Designing a minibinder against a DUF5615 domain-containing protein

The binder in this study covers a surface made of helices, a short strand and nearby loops on a bacterial DUF5615 domain-containing protein. Nonpolar side chains lie among charged ones there, along with backbone groups that can form hydrogen bonds. Every structure and outcome described here is a computed prediction, and nothing rests on a binding measurement.

The target sequence is: MSKRIRYHLDEHIKSVIARELRHRGIDVTTTVEVQLRTKSDESQLAFASREGRVLVTHDDDFLKLAVINPNHSGIAYCHQTKRSLGQIIETLVLMYEVYTPEDMIDRVEFL

The starting minibinder, 63 residues long, is: MSAREKFEKLKILAKISGMSDKDIARVESESKSYEEGVKNMKAAIKIHPIYRIWYEFGIPPNQ

In silico complex, binder last:
């Protein structure tokens, strides 16, 4: 049985997204819930990677980290104003349905 | 889900990821089964030229 994508959402991703993903049976953690708000972006990316979770973020600092830090478990990046909350949720669900965690290693998916 | 259903969903994701309808159709026509189509589409998304700009220059696509 193939593994399924799990997500970690940074503190700027609205909580309704975490709630809706979880309602659909997707395993999600958030920076707020794991008390990482005061930790560096590098520490947050390291947490997501240690857990094998795709990091969901609006913060382009994580894109800069991805350039210099190989072997992360994947990043789903959305520019702050590009997509509605519904569009973000739909794309994350689609990724969950069609990708495995292996597909996302060292990958940035632009939402 | 079946390979067919997964392939159809992957075409949607490919479009979101910036692939043209023409490139998506090419991958579909080159695939001899839906299982092969799933593999080929994931590979095509991964190497698509819009992502090359990101990997070479650090410029996010679709700004």
């Amino acid at each position: 049985m193939s593994k399924r994508i799990r997500y970690h959402l940074d503190e700027h991703i609205k909580s309704v997204i975490a709630r809706e993903l979880r309602h659909r049976g997707i395993d999600v953690t958030t920076t707020v819930e794991v008390q990482l708000r005061t930790k560096s972006d590098e520490s947050q990316l390291a947490f997501a990677s240690r857990e094998g979770r795709v990091l969901v973020t609006h913060d382009d600092d994580f894109l800069k980290l991805a350039v210099i830090n190989p072997n992360h478990s994947g990043i789903a990046y959305c520019h702050q104003t590009k997509r509605s909350l519904g569009q973000i949720i739909e794309t994350l669900v689609l990724m969950y349905e069609v990708y495995t965690p292996e597909d996302m290693i060292d990958r940035v998916e632009f939402l | 889900m079946s390979a067919r259903e997964k392939f159809e969903k992957l075409k949607i994701l490919a479009k979101i990821s910036g692939m043209s309808d023409k490139d998506i159709a090419r991958v579909e026509s080159e695939s001899k089964s839906y299982e092969e189509g799933v593999k080929n589409m994931k590979a095509a998304i991964k190497i698509h030229p819009i992502y090359r700009i990101w990997y070479e220059f650090g410029i996010p696509p679709n700004q």

At the start, the binder's first helix lies against T91, L94, M95, E97, V98 and Y99 of the target and reaches its E109. From the third helix, binder K42 meets target V98, Y99 and D103. Each variant is made from the best design so far.

Binder Y51, in the third helix, has no lasting contact with the target. What does Y51L do? The variant scores above the starting design and becomes the best design so far. The leucine has no lasting contact either, but hydrogen bonds involving backbone appear between binder I16 and target R83, binder K42 and target R107, and binder K46 and target I105. The effect is presumably indirect, perhaps a change in how the helices settle.

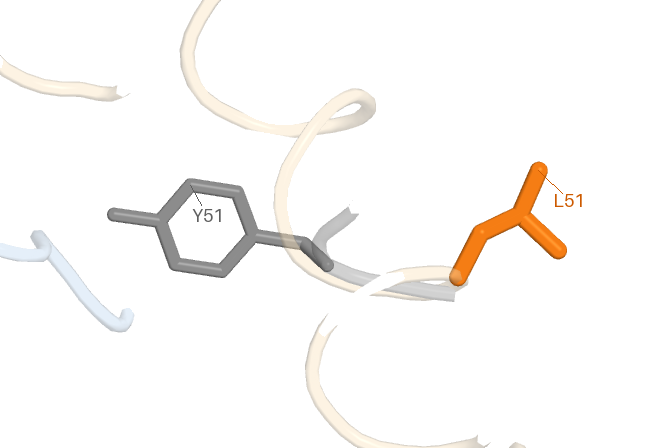
Y51L, with the old binder laid onto the new pose, the old side chain gray and the new one orange; target residues, blue in close-ups, are too distant to appear. In every panel, a dashed line is a polar contact in that particular model; the text goes by what most predictions agree on, which may be fewer bonds.

In the first helix, binder K6 rests against target V98. How does an aromatic replacement, K6Y, fare? It scores far below the best design so far. The tyrosine still touches V98 and hydrogen bonds to its backbone, but binder M1 leaves target E97, and the recently gained bonds to target R83 and R107 disappear. Making the new bond may pull the binder out of position.

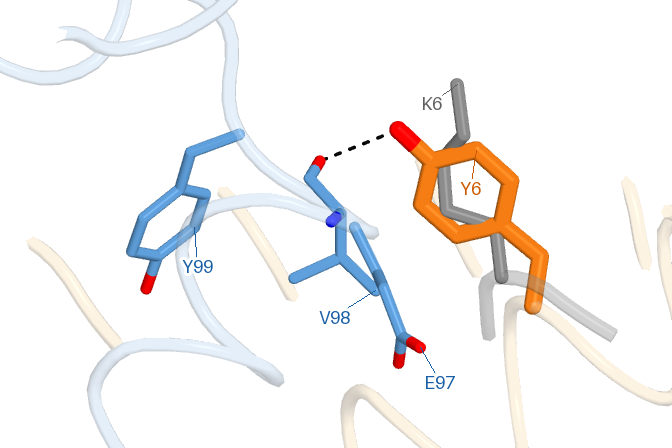
K6Y beside target E97, V98 and Y99.

Binder F57, in the third helix, lies against target D60, L63, Y77 and F110. What happens when F57S removes the ring? This variant scores above the best design so far, and the mutation is kept. The serine touches target L63 and K64, while binder I59 gains contact with target I68. A small polar residue may let this end of the binder settle more comfortably along the target helix.

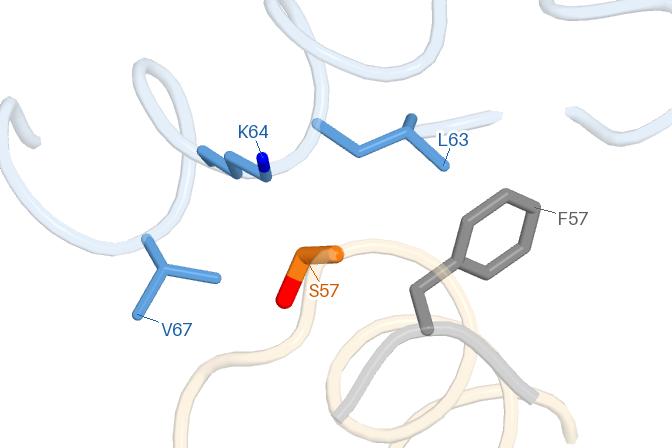
F57S near target L63, K64 and V67, with the old binder laid onto the new pose.

Binder R52, also in the third helix, leans on target F110 and sits close to another positive charge, target K82. What comes of R52I? The result falls below the best design so far. Isoleucine finds no steady partner, and binder S57 and I59 lose their contacts with the target helix bearing K64 and I68. Arginine's reach to F110 seems to be worth more than any relief from charge repulsion.

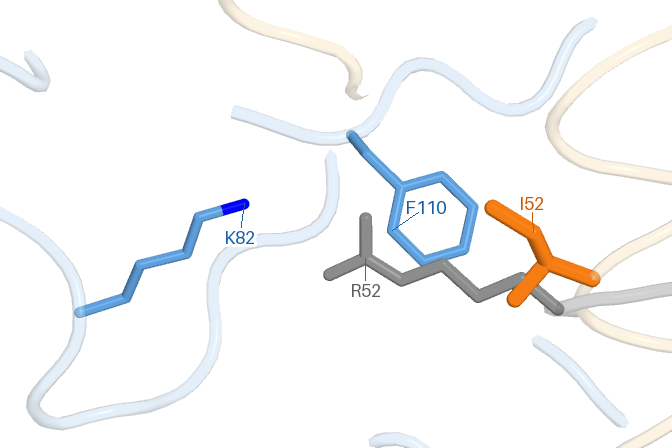
R52I with target K82 and F110.

Target F110 also touches binder P49, in the third helix. Where does P49N land? It lands above the best design so far and is carried forward with Y51L and F57S. Asparagine keeps the F110 contact and hydrogen bonds to the backbone of target V108, while binder I53 gains target L63. The bond to target R83 goes, as does the packing of S57 and I59 on target K64 and I68. Proline cannot donate a hydrogen bond, so the new link to the strand plausibly outweighs these losses.

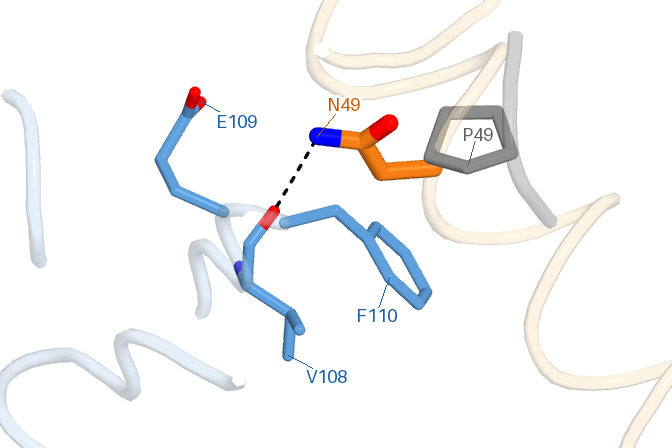
P49N beside target V108, E109 and F110.

Binder F7 sits in the first helix without a steady target contact. Does F7L make a difference? The variant scores about level with the best design so far and is not kept. Leucine also stays clear of the target, and either nonpolar residue appears to serve.

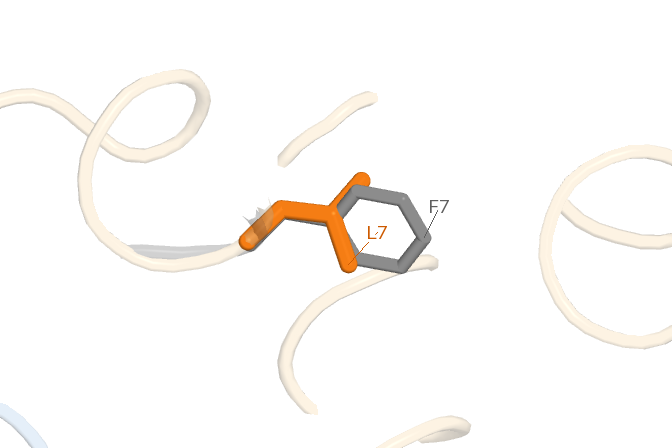
F7L, with no target residue near enough to be drawn.

Binder K42 forms a salt bridge with target D103, lies against Y99, and hydrogen bonds to the V98 backbone, with a further backbone bond to R107. How does K42Y compare? It scores below the best design so far. Tyrosine still touches Y99, D103 and R107 and bonds to the D103 backbone, but the salt bridge and the V98 bond vanish. Binder K46 also loses target I105 and D106. A flexible, positive side chain probably suits this acidic spot better than a ring does.

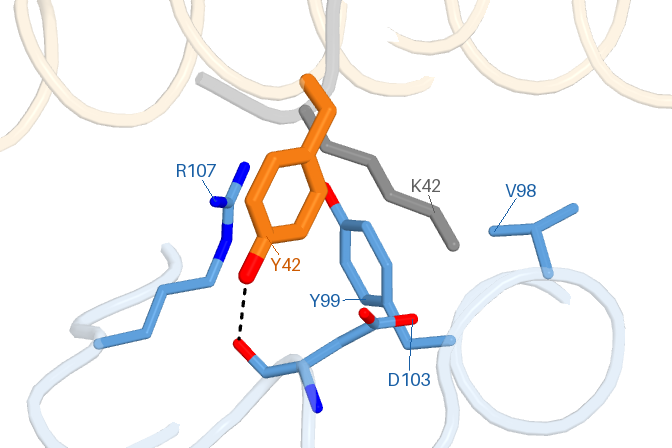
K42Y among target V98, Y99, D103 and R107.

One helical turn along, binder K46 hydrogen bonds to the backbone of target I105 and lies against D106 and R107. What follows from K46H? The variant comes in below the best design so far. Histidine touches and bonds to R107 but gives up I105 and D106, and the bond from binder K42 to R107 is lost. New bonds to target E109 do not compensate. Histidine is likely too short to reach the loop as lysine does.

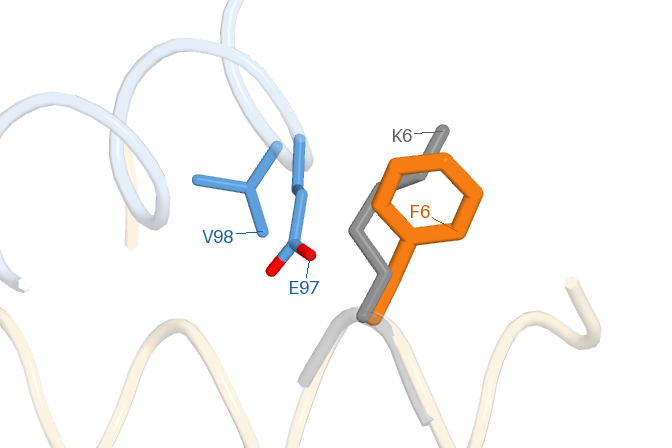
K46H with target I105, D106 and R107.

Back at binder K6, which rests on target V98, what about K6F? It scores about the same as the best design so far, so lysine stays. Phenylalanine keeps the V98 contact and disturbs nothing else. Since it differs from tyrosine only by a hydroxyl, that group, more than the ring's bulk, is the likely cause of the large drop with K6Y.

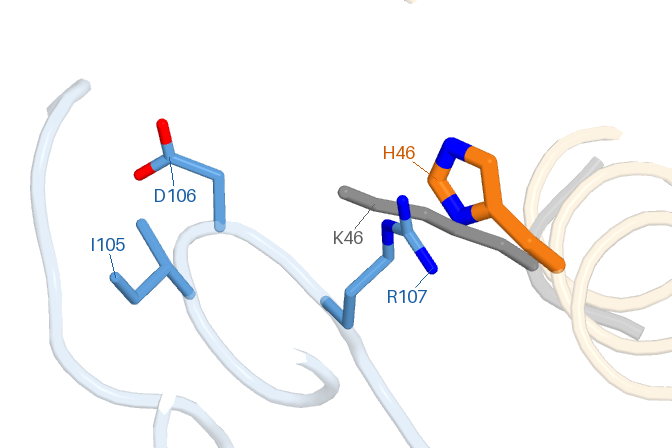
K6F beside target E97 and V98.

Binder L10, in the first helix, nestles against target V98 and Y99. What is the effect of L10Y? The design scores below the best so far. Tyrosine keeps both contacts and bonds to the V98 backbone, but binder K42 loses its own bond there. Binder K46 also loses its bond to target I105, and binder L13 parts from target M95. As at position 6, a tyrosine bonding to V98 seems to cost more than it brings.

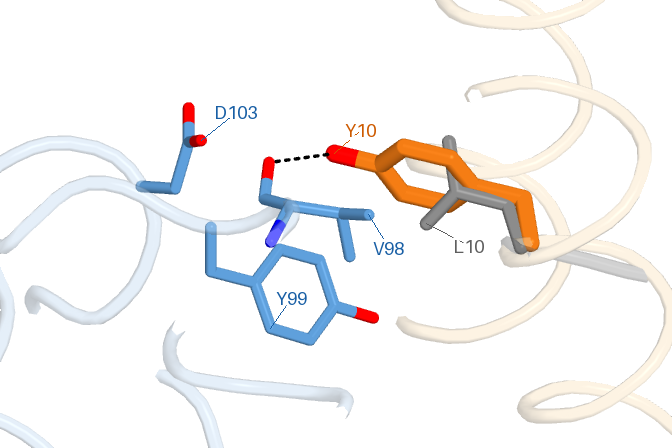
L10Y with target V98, Y99 and D103.

Suppose binder K6 gives up the side chain that touches target V98. How does K6G do? It scores roughly even with the best design so far and is not adopted. Glycine only grazes V98, and binder M1 shifts from target E97 to V98. The lysine side chain therefore appears dispensable.

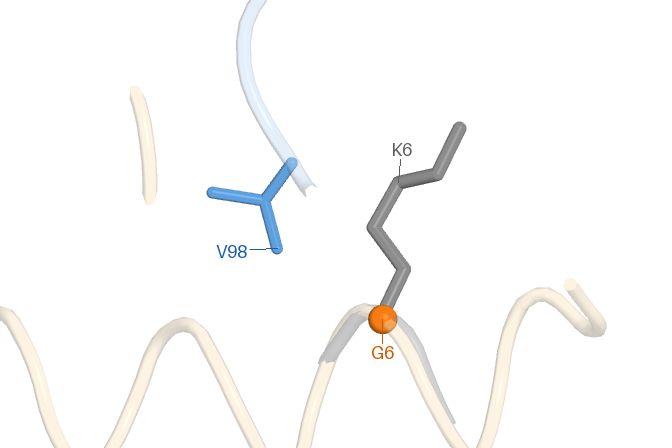
K6G next to target V98.

Binder I59, in the loop after the third helix, now just brushes target K64. What does the polar replacement I59Q bring? The outcome is essentially unchanged, and isoleucine stays. Glutamine makes no lasting target contact, which suggests that this position contributes little in the present pose.

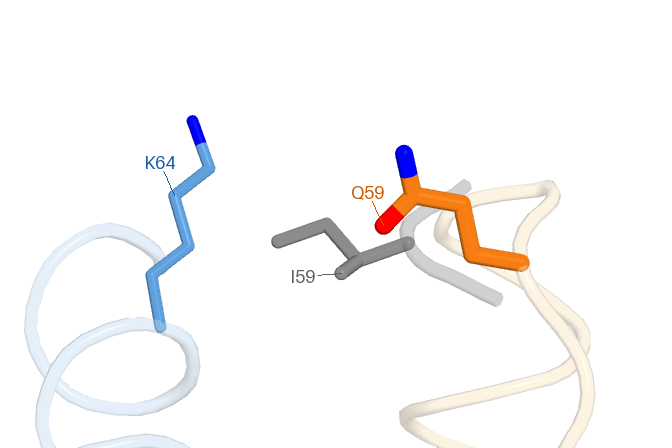
I59Q near target K64.

In the best design so far, binder S17 in the first helix only skims target E109 and F110. How does S17K turn out? It scores below that design. Lysine lies against both residues, forms a salt bridge with E109 and bonds to the F110 backbone. However, binder I16 trades target T91 and L111 for R83 and E90, and binder L10 loses target Y99. The polar gains apparently come at the expense of the helix's nonpolar fit.

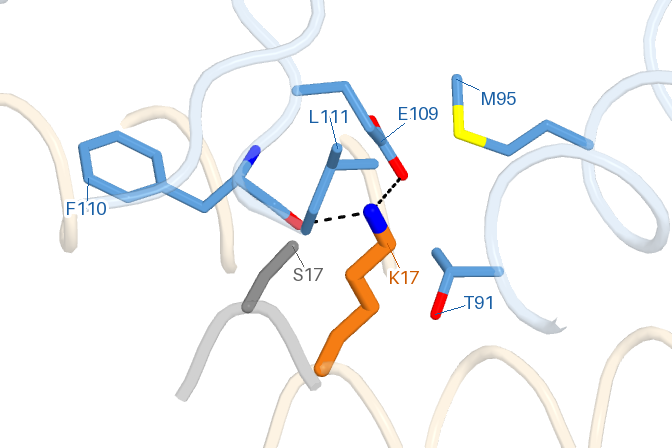
S17K with target T91, M95, E109, F110 and L111.

Binder E56, in the third helix, makes only glancing contact with target F110. What does a nonpolar residue do here, in E56I? The variant scores on a par with the best design so far and is set aside. Isoleucine settles against target L63 and F110, but binder I53 loses L63 and binder K46 loses target D106. The gains and losses may simply cancel.

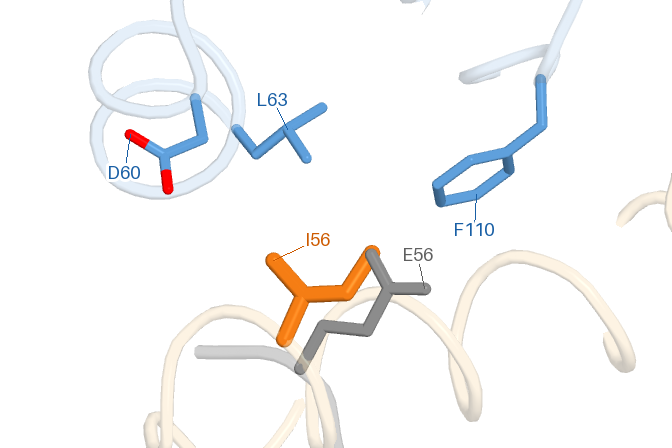
E56I beside target D60, L63 and F110.

At the tip of the chain, binder M1 touches the acidic target E97. Does M1K change anything? It scores much the same as the best design so far, and methionine remains. Lysine touches E97 without forming a salt bridge, perhaps because a chain end is too mobile to hold one.

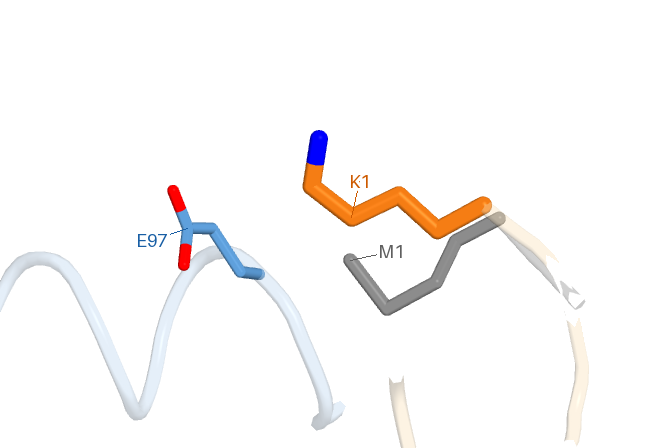
M1K next to target E97.

Binder K9, in the first helix, lies across target L94 and V98 and forms a salt bridge with E97. Where does K9V leave the design? It ends up about level with the best so far, and the mutation is not kept. Valine retains L94 and V98, although the salt bridge goes and binder I12 loses L94. Nonpolar contact may be the main job of position 9.

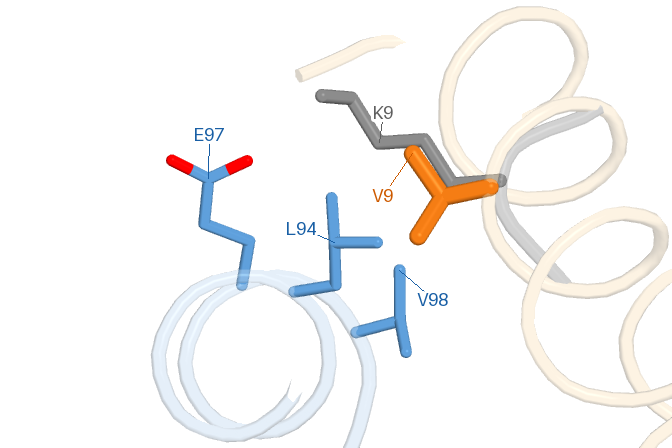
K9V with target L94, E97 and V98.

Binder W54, in the third helix, rests on target V67. How does the smaller ring of W54Y perform? There is no clear change from the best design so far, which keeps its tryptophan. Tyrosine touches V67 too, so either aromatic residue seems sufficient.

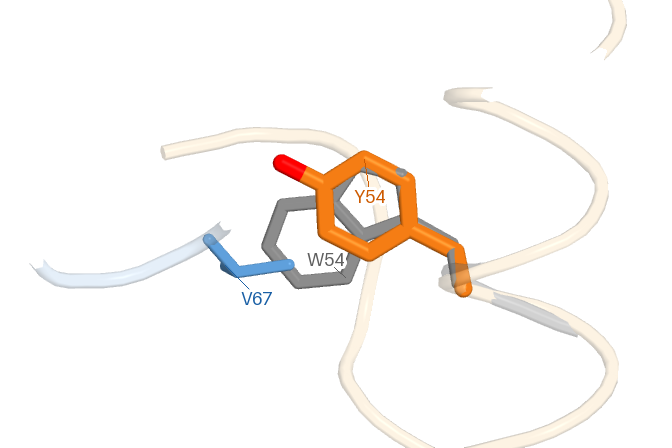
W54Y beside target V67.

The best design overall carries Y51L, F57S and P49N. It scores far above the start, and its interface is predicted with confidence.

Its sequence is: MSAREKFEKLKILAKISGMSDKDIARVESESKSYEEGVKNMKAAIKIHNILRIWYESGIPPNQ

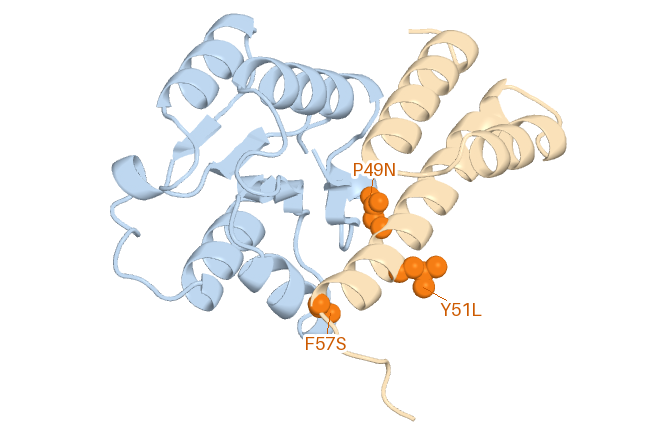
The final complex, with the target pale blue, the binder pale orange, and the side chains from P49N, Y51L and F57S as orange spheres.

What, then, does this target want from a binder? The predictions favor a nonpolar face on the first helix, with binder L10, I12, L13, I16 and the stem of K9 covering target T91, L94, M95, V98, Y99 and L111. On the third helix they favor long, positive side chains: K42 for target D103 and the V98 backbone, K46 for the backbone of target I105, and R52 for target F110. Binder N49 supplies a hydrogen bond to the target strand, I53 covers target L63, V108 and F110, and an aromatic residue at 54 meets target V67. Leucine at 51 and serine at 57 are preferred to the original rings, the leucine apparently for indirect reasons.

Binder positions 1, 7, 9, 56 and 59 tolerate the replacements tried, and position 6 accepts phenylalanine or glycine. The predictions disfavor tyrosine at 10, at 42 and especially at 6, as well as histidine at 46, isoleucine at 52 and lysine at 17. Most of those mutations add a hydrogen bond while displacing other contacts, so a new bond looks most promising where it leaves the nonpolar face and the lysines at 42 and 46 in place.